A tryptophan sits on a strand of our target, a nucleotidyltransferase domain-containing protein from Chloroflexota, at a site where several strands meet a helix. We are going to compare variants of a nanobody against that site. Every structure and binding effect here is a computed estimate that would take an experiment to confirm.

Here is the target: MSVRIWKADRQRIQSGLARWLKEIIEPAREVREVWLFGSYARGEEWPGSDVDLLLIVREAEGRFEDRALRYIPLRSDLPLEIFVYTEEEARALSGQPGSLVWIAFREGQCLWRREEDPGSGE

And the starting binder: QVQLVESGGGLVQAGGSLRLSCAASGRTSNIYRMGWYRQAPGKQRELVAAILWNGWTDYGDFVKGRFTISRGNAKNTVYLQMNSLSVEDTAVYYCAANAFVSLSGAVGLKTNKDYWGQGTQVTVSS

A model of the two together, with the target as the first chain:
């Protein structure tokens, strides 16, 4: 039944995201915030829908389209679509209706936020 | 876990102003978004204003610069300053908050919590 399959798929996605946060995001010290947006955040997803994730990082290297590569889990079946913006880029985009950041801040769910560490220069 | 209490509603003449307050109590450090919604009789609930922990704000299209959301010094109180009120603003105004569930590795699909206040009536007379 489609409803049972959908609920089981959602639970698999939730467990996978929890593991991803712990194993990949928490150790990546540049990552400040993780937001869920898109169909999963609105509760409108179908089996096979991408899980749209916005990462706000302190700094980023390389071309925009390559930024997500360092956060992709190697042995996961999760359908992650990862978008990476710096804090400065996110601040600018948050003022533009329709941008990914604006959508995430307005409609999305904050999944994770790095706790403040004002003395961390290390 | 989190309780929201609104105050400041009431009767006001068109063109007047009101200031709504919402005090959050309980586990407020996990709140990442607070906001105001309103619902008039026979209408769907609609966003009035939202504010994030980082100061970002946004408003419903109908606000047109008349309302301002702000956070108090203690970060667990938000205000809605409503100016240039008209009869179309008559509604019950609800405070709302979105919070993490405080679990390491938890995900927000079903682990985020939405909290709602009891609502405060705003009535604008012509």
């Amino acid at each position: 039944m489609s409803v049972r399959i959908w609920k089981a798929d959602r639970q698999r996605i939730q467990s996978g995201l929890a593991r991803w946060l712990k194993e990949i995001i928490e150790p990546a010290r540049e990552v400040r915030e993780v937001w869920l947006f898109g169909s999963y955040a609105r509760g409108e997803e179908w089996p096979g829908s991408d899980v749209d994730l916005l990462l706000i990082v302190r700094e980023a290297e390389g071309r925009f389209e390559d930024r997500a590569l360092r956060y992709i889990p190697l042995r996961s079946d999760l359908p992650l679509e990862i978008f990476v913006y710096t804090e400065e880029e996110a601040r600018a985009l948050s003022g533009q209706p329709g941008s990914l950041v604006w959508i995430a801040f307005r409609e999305g769910q904050c999944l994770w936020r790095r706790e403040e560490d004002p003395g961390s220069g290390e | 876990q989190v309780q929201l209490v609104e105050s400041g509603g009431g009767l006001v003449q068109a063109g007047g102003s009101l200031r709504l307050s919402c005090a959050a109590s309980g586990r407020t450090s996990n709140i990442y978004r607070m906001g105001w919604y309103r619902q008039a009789p026979g209408k769907q609930r609609e966003l009035v204003a939202a504010i994030l922990w980082n100061g970002w704000t946004d408003y419903g299209d109908f606000v047109k610069g008349r309302f301002t959301i702000s956070r108090g010094n203690a970060k667990n109180t938000v205000y809605l300053q409503m100016n240039s009120l008209s009869v179309e603003d008559t509604a019950v105004y609800y405070c709302a908050a979105n919070a993490f569930v405080s679990l390491s590795g938890a995900v927000g699909l079903k682990t985020n919590k939405d909290y709602w206040g009891q609502g405060t009536q705003v009535t604008v007379s012509s």

Numbering runs sequentially along each chain, with no antibody scheme. Our tryptophan is target W35, and against it lie the binder's Y32, from CDR1, and L52 and W53, from CDR2. Binder W56 and D58 face the target helix carrying W102, F105 and R106, while F100, in CDR3, covers the target strand from C110 to W112. Each candidate is built on the best design so far, which we call the working design.

We begin with R33Y + D58L, which, from what the model says, likely diminishes binding greatly. In CDR1, R33 hydrogen-bonds to the target backbone at F105 and G108, while D58 bonds to target W102 and forms a salt bridge with R106. Leucine can do neither, and the candidate has no dependable predicted pose. Either change could be responsible.

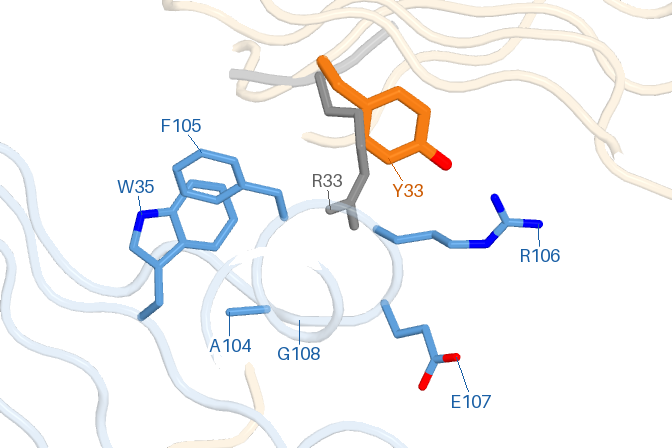
R33Y near target F105 and G108, with the old side chain gray, the new one orange and the target's residues blue. Each close-up shows one of several predicted models, with close polar atoms joined by dashes; the text follows the consensus of the predictions, so the two can differ.

With W56L + F100I, the binder is predicted to grip the target far worse. W56 rests on target S94, F105 and R106 and bonds to the S94 backbone, while F100 lies along the strand. The model cannot place this candidate reliably, perhaps because two broad rings give way to smaller branched groups at once.

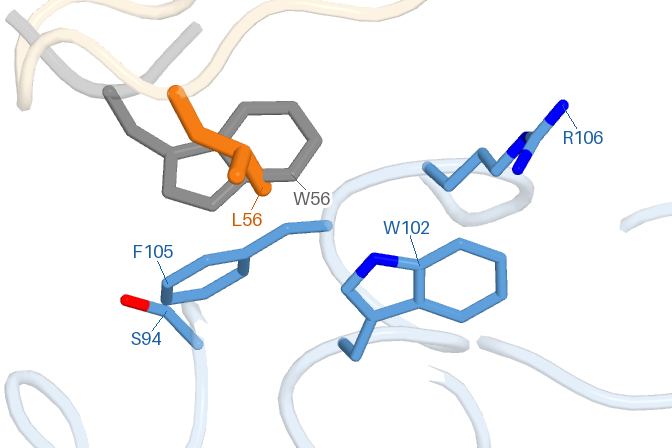
W56L among target S94, W102, F105 and R106.

For Y59E + L109Y, the computed affinity declines steeply. Y59, in CDR2, only grazes target R106, and L109, in CDR3, leans on target Q14 and L36. No clear binding mode emerges, and those modest contacts do not explain so large a loss.

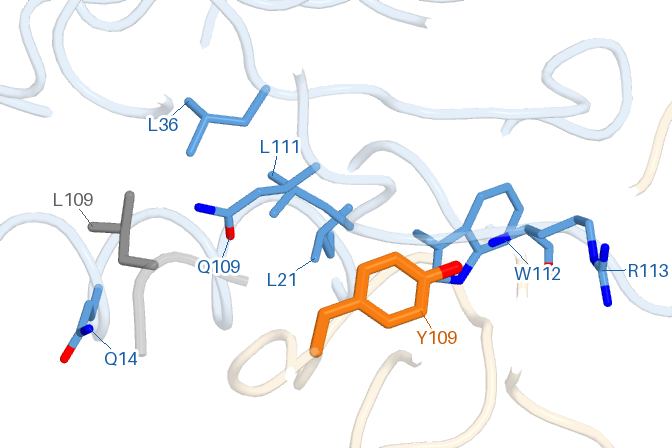
L109Y with target Q14, L21 and L36.

D58G + G105S strongly disfavors binding in the model. Glycine at 58 has no side chain to offer target W102 and R106, whereas the original G105, in CDR3, merely brushes target A18. The lost polar links are the likelier cause, though the new pose is too uncertain to tell.

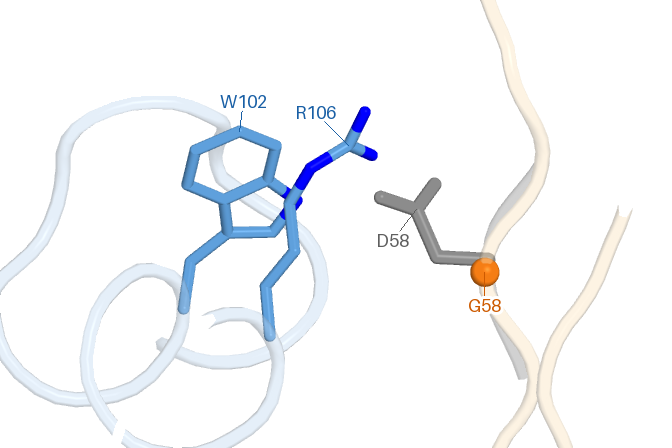
D58G beside target W102 and R106.

Judged against the working design, F100Q + L109G confers improved predicted binding, and we carry both changes forward. Glutamine still lies against target L111 and W112, and its amide adds a hydrogen bond to the L111 backbone, which phenylalanine's ring cannot make. Glycine gives up the packing on target Q14 and L36, the binder shifts, and its L103 meets target L17. The gain may come from the new bond, a freer CDR3, or both.

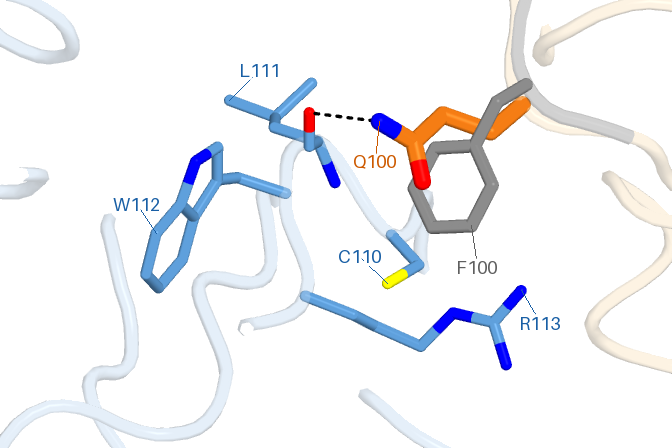
F100Q along target C110, L111, W112 and R113.

For V107L + G109L, modelled binding is about steady, so we keep neither. The restored L109 meets target Q14, but position 107 loses its backbone bond to Q14 and its packing on Q14 and Y40. As the pose moves, binder Q100 gains a bond to the target's C110 backbone, and binder L103 leaves target L17 and A18. It looks like an even trade.

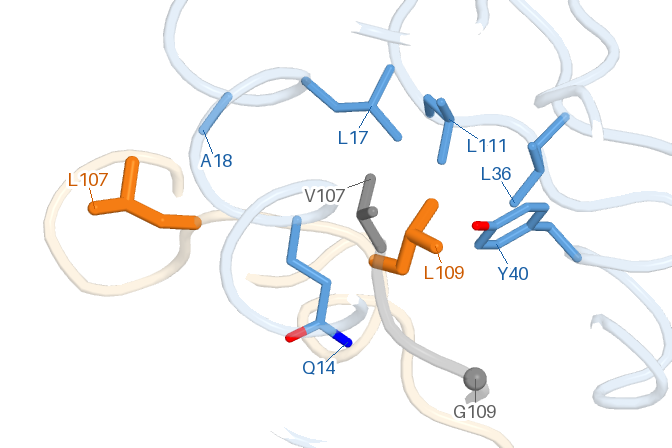
V107L + G109L near target Q14, A18, L36 and Y40.

By the model's account, D58S + G108L likely enhances binding, and both changes join the working design. Serine gives up the bond to target W102 and replaces the salt bridge to R106 with a hydrogen bond. In CDR3, position 108 exchanges a backbone bond to target R10 for a leucine nestled among target I13, Q14, L17, L36 and Y40. Covering that largely nonpolar patch plausibly helps, but neither change is tested alone.

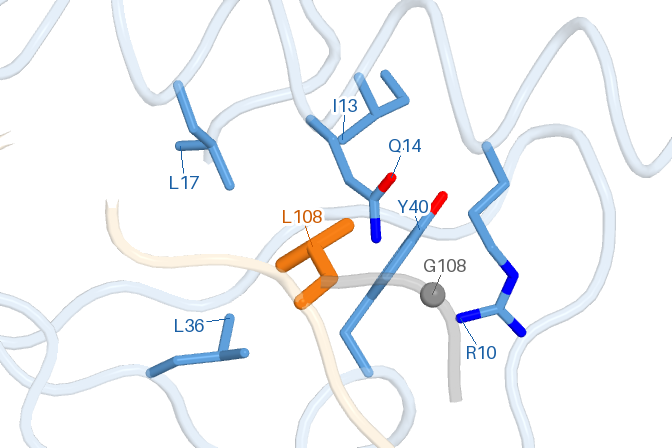
G108L with target R10, I13, Q14, L17, L36 and Y40.

With Y32V + Q100K, we expect a far weaker grip. Y32 spans target W35, Q109 and C110, while Q100 bonds to the target's L111 backbone and touches W112. No trustworthy pose remains. Valine may be too short, and lysine may sit poorly near the positive charge of target R113.

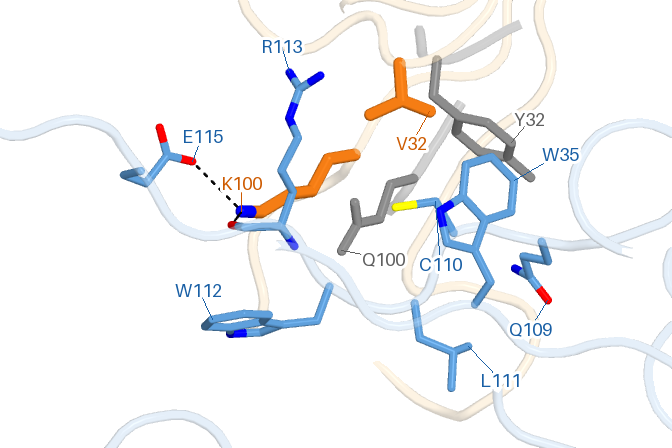
Y32V + Q100K with target W35 and the strand from Q109 to R113.

For Y32R + L103F, predicted affinity falls sharply. Arginine puts a flexible, charged chain where a flat ring meets target W35, whereas L103, in CDR3, has only a glancing contact with target L111 to lose. That casts suspicion on position 32, although the model finds no convincing complex to inspect.

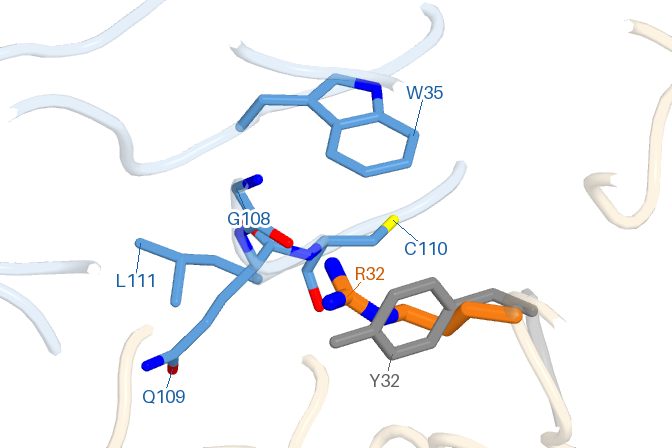
Y32R beside target W35, Q109 and C110.

A106W, in CDR3, has a roughly neutral influence on computed binding and is left behind. Alanine makes no lasting contact, while tryptophan reaches target Q14, L17 and L111. But binder L108 loses its hold on L17, so the large ring may partly be taking over surface already covered.

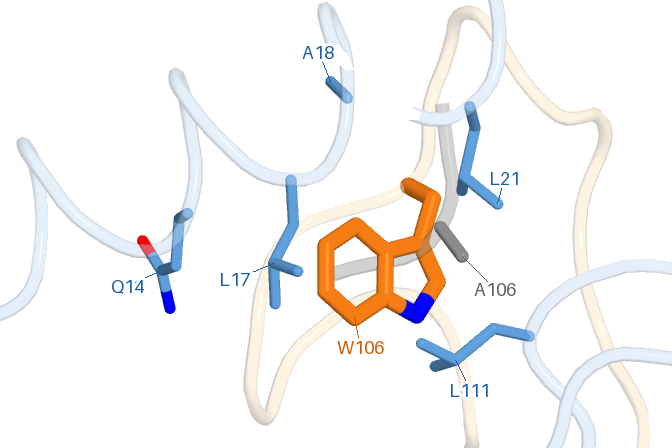
A106W with target Q14, L17 and L111.

Against the working design, W56R + L103F confers greatly diminished predicted binding. By now W56 bonds to both the backbone and side chain of target S94 and lies against W102, F105 and R106. The candidate's placement is unresolved. Arginine probably cannot cover that aromatic surface as tryptophan does, though L103F may contribute too.

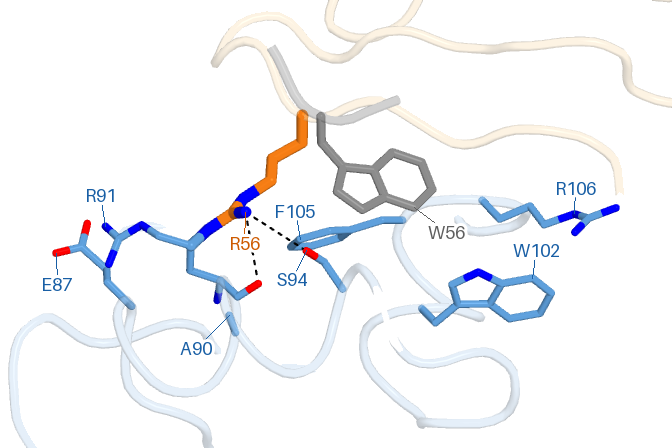
W56R near target S94, W102, F105 and R106.

For Y32I + W56V, expected binding is much lower. One ring disappears from beside target W35 and another from beside target F105, and no reliable pose is found. Both replacements are hydrophobic, which suggests that greasiness alone cannot stand in for size and shape.

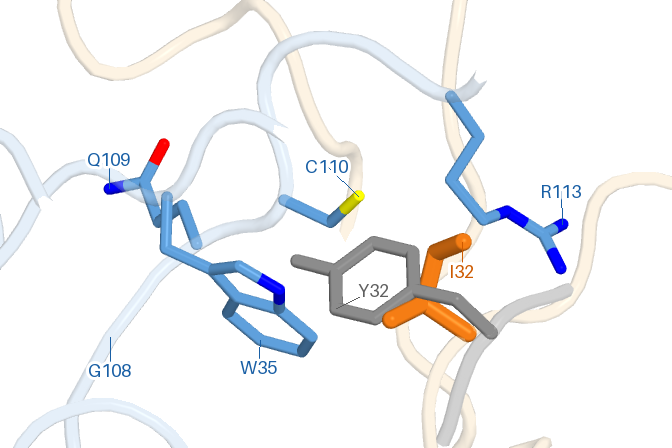
Y32I with target W35, Q109 and C110.

The model says Y59R + V107L likely diminishes binding. Position 59 loses its backbone hydrogen bond to target R106 and now just skims that residue, with a like charge. Position 107 stays marginal near target Q14, but neighboring binder L108 comes off target I13 and Y40. Either loss could account for the decline.

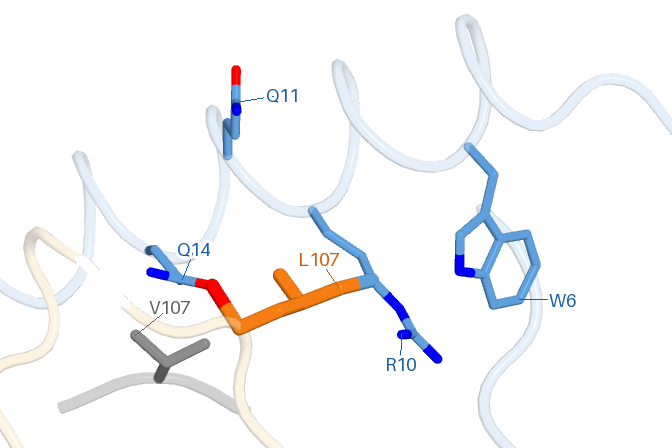
V107L near target W6, R10, Q11 and Q14.

With W53E, the binder's modelled grip is far worse, and here a single change is responsible. In the working design, W53 lies against target E33 and R113. Glutamate might in principle pair with that arginine, yet the model settles on no firm pose. Presumably the broad ring is needed, or a negative charge beside E33 is unwelcome.

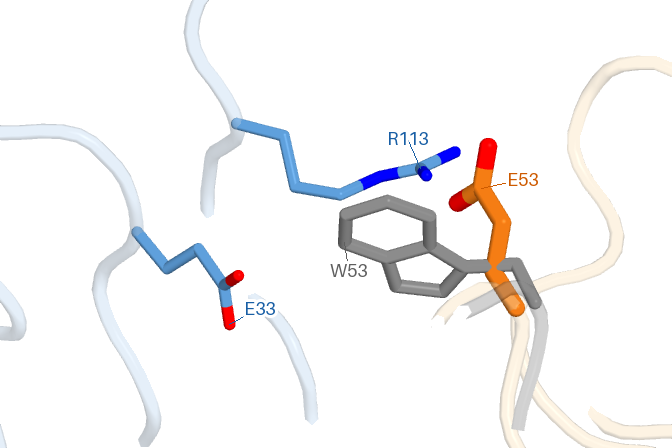
W53E with target E33 and R113.

For Y32F + S104Y, computed affinity drops a long way. Phenylalanine keeps the ring contacts with target W35, Q109 and C110. Position 104, previously without a stable contact, now brushes target A18, L21, K22 and E26, while the binder's framework L47 leaves target R106. The missing hydroxyl or the added CDR3 bulk may matter, but these contacts hardly explain the size of the drop.

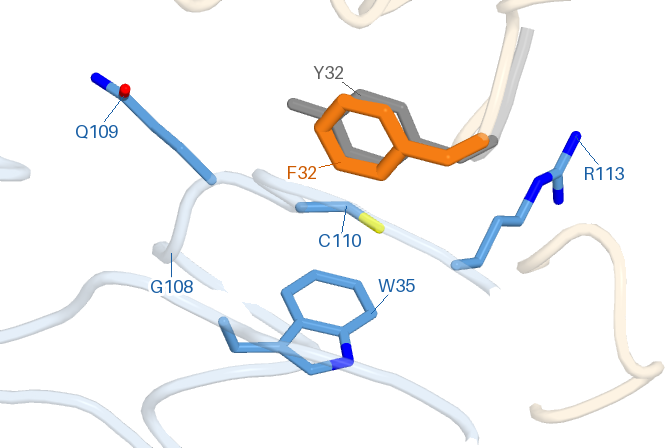
Y32F next to target W35, Q109 and C110.

S58K + L103I is predicted to disfavor binding heavily. Serine's hydrogen bond to target R106 gives way to a long, positive side chain, and the binder can no longer be placed with confidence. Repulsion is a reasonable guess, though we cannot rule out the change at 103, on the fringe of target L111.

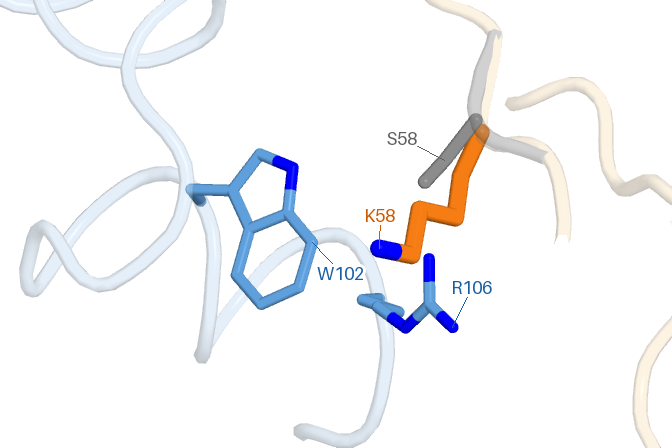
S58K beside target W102 and R106.

Compared with the working design, K113E confers improved binding in the model, and we keep it. Neither lysine nor glutamate at this CDR3 position holds a steady contact. Elsewhere, binder Q100 gains a hydrogen bond to target R113, and binder T111 and N112 settle on target L111 and Q109, while binder L108 releases target I13, L17 and Y40. The effect appears indirect, perhaps through the charge reversal altering how the loop sits.

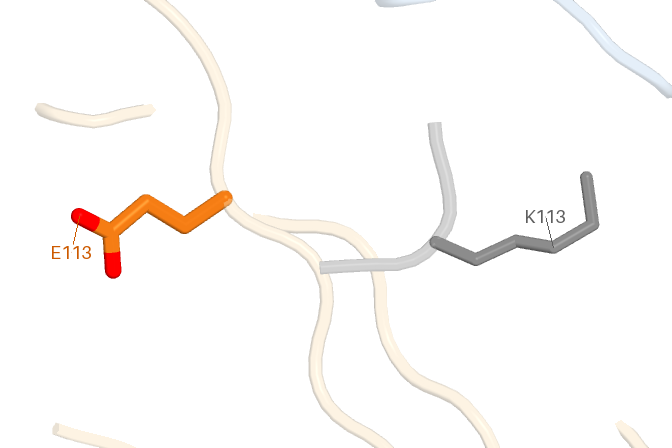
K113E on the binder, with no target residue close enough to be drawn.

For Y32L, predicted binding is far lower. The tyrosine lies against target W35, Q109 and C110 and now also bonds to the C110 backbone. Leucine has neither ring nor hydroxyl and yields no credible pose. This single change shows that the position matters in its own right.

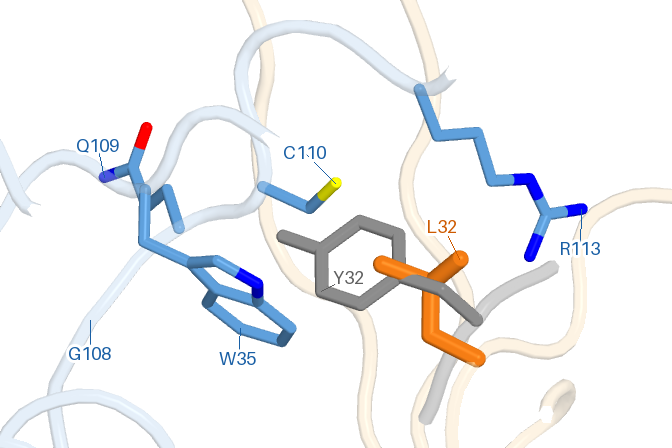
Y32L facing target W35, Q109 and C110.

The best design overall is therefore D58S + F100Q + G108L + L109G + K113E, with a confidently modelled interface and far better predicted binding than the start.

Its sequence is: QVQLVESGGGLVQAGGSLRLSCAASGRTSNIYRMGWYRQAPGKQRELVAAILWNGWTSYGDFVKGRFTISRGNAKNTVYLQMNSLSVEDTAVYYCAANAQVSLSGAVLGKTNEDYWGQGTQVTVSS

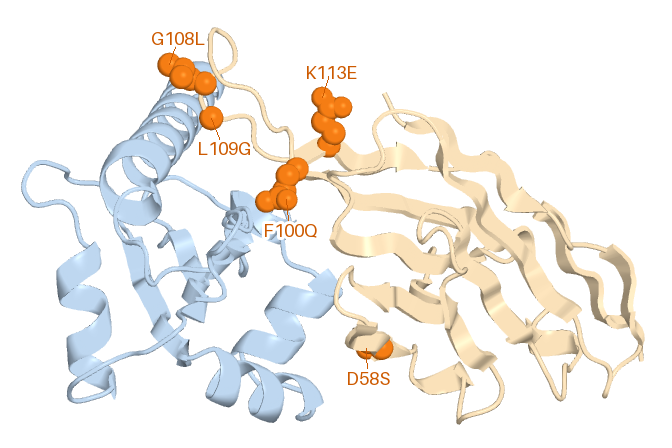
The whole final complex, with the target pale blue, the binder pale orange and the side chains that differ from the start as orange spheres.

So what does this target want? The predictions favor three aromatic residues on the binder: tyrosine at 32 against target W35 and C110, tryptophan at 53 against target E33 and R113, and tryptophan at 56 against target S94, W102, F105 and R106. Single changes support the first two, while the case for 56 rests on pairs.

Around those rings, they favor hydrogen-bonding partners: arginine at 33 for the target backbone, a small polar residue such as serine at 58 and tyrosine retained at 59 beside target R106, and glutamine at 100 by target C110 and R113. CDR3 does best with leucine at 108 and glycine at 109, each introduced in a pair, and glutamate at 113, although none of the three is a main contact in the final complex.

What the predictions warn against is trading the aromatic residues for aliphatic or charged ones and, more tentatively, putting positive charge at binder positions 58, 59 or 100, next to the target's arginines.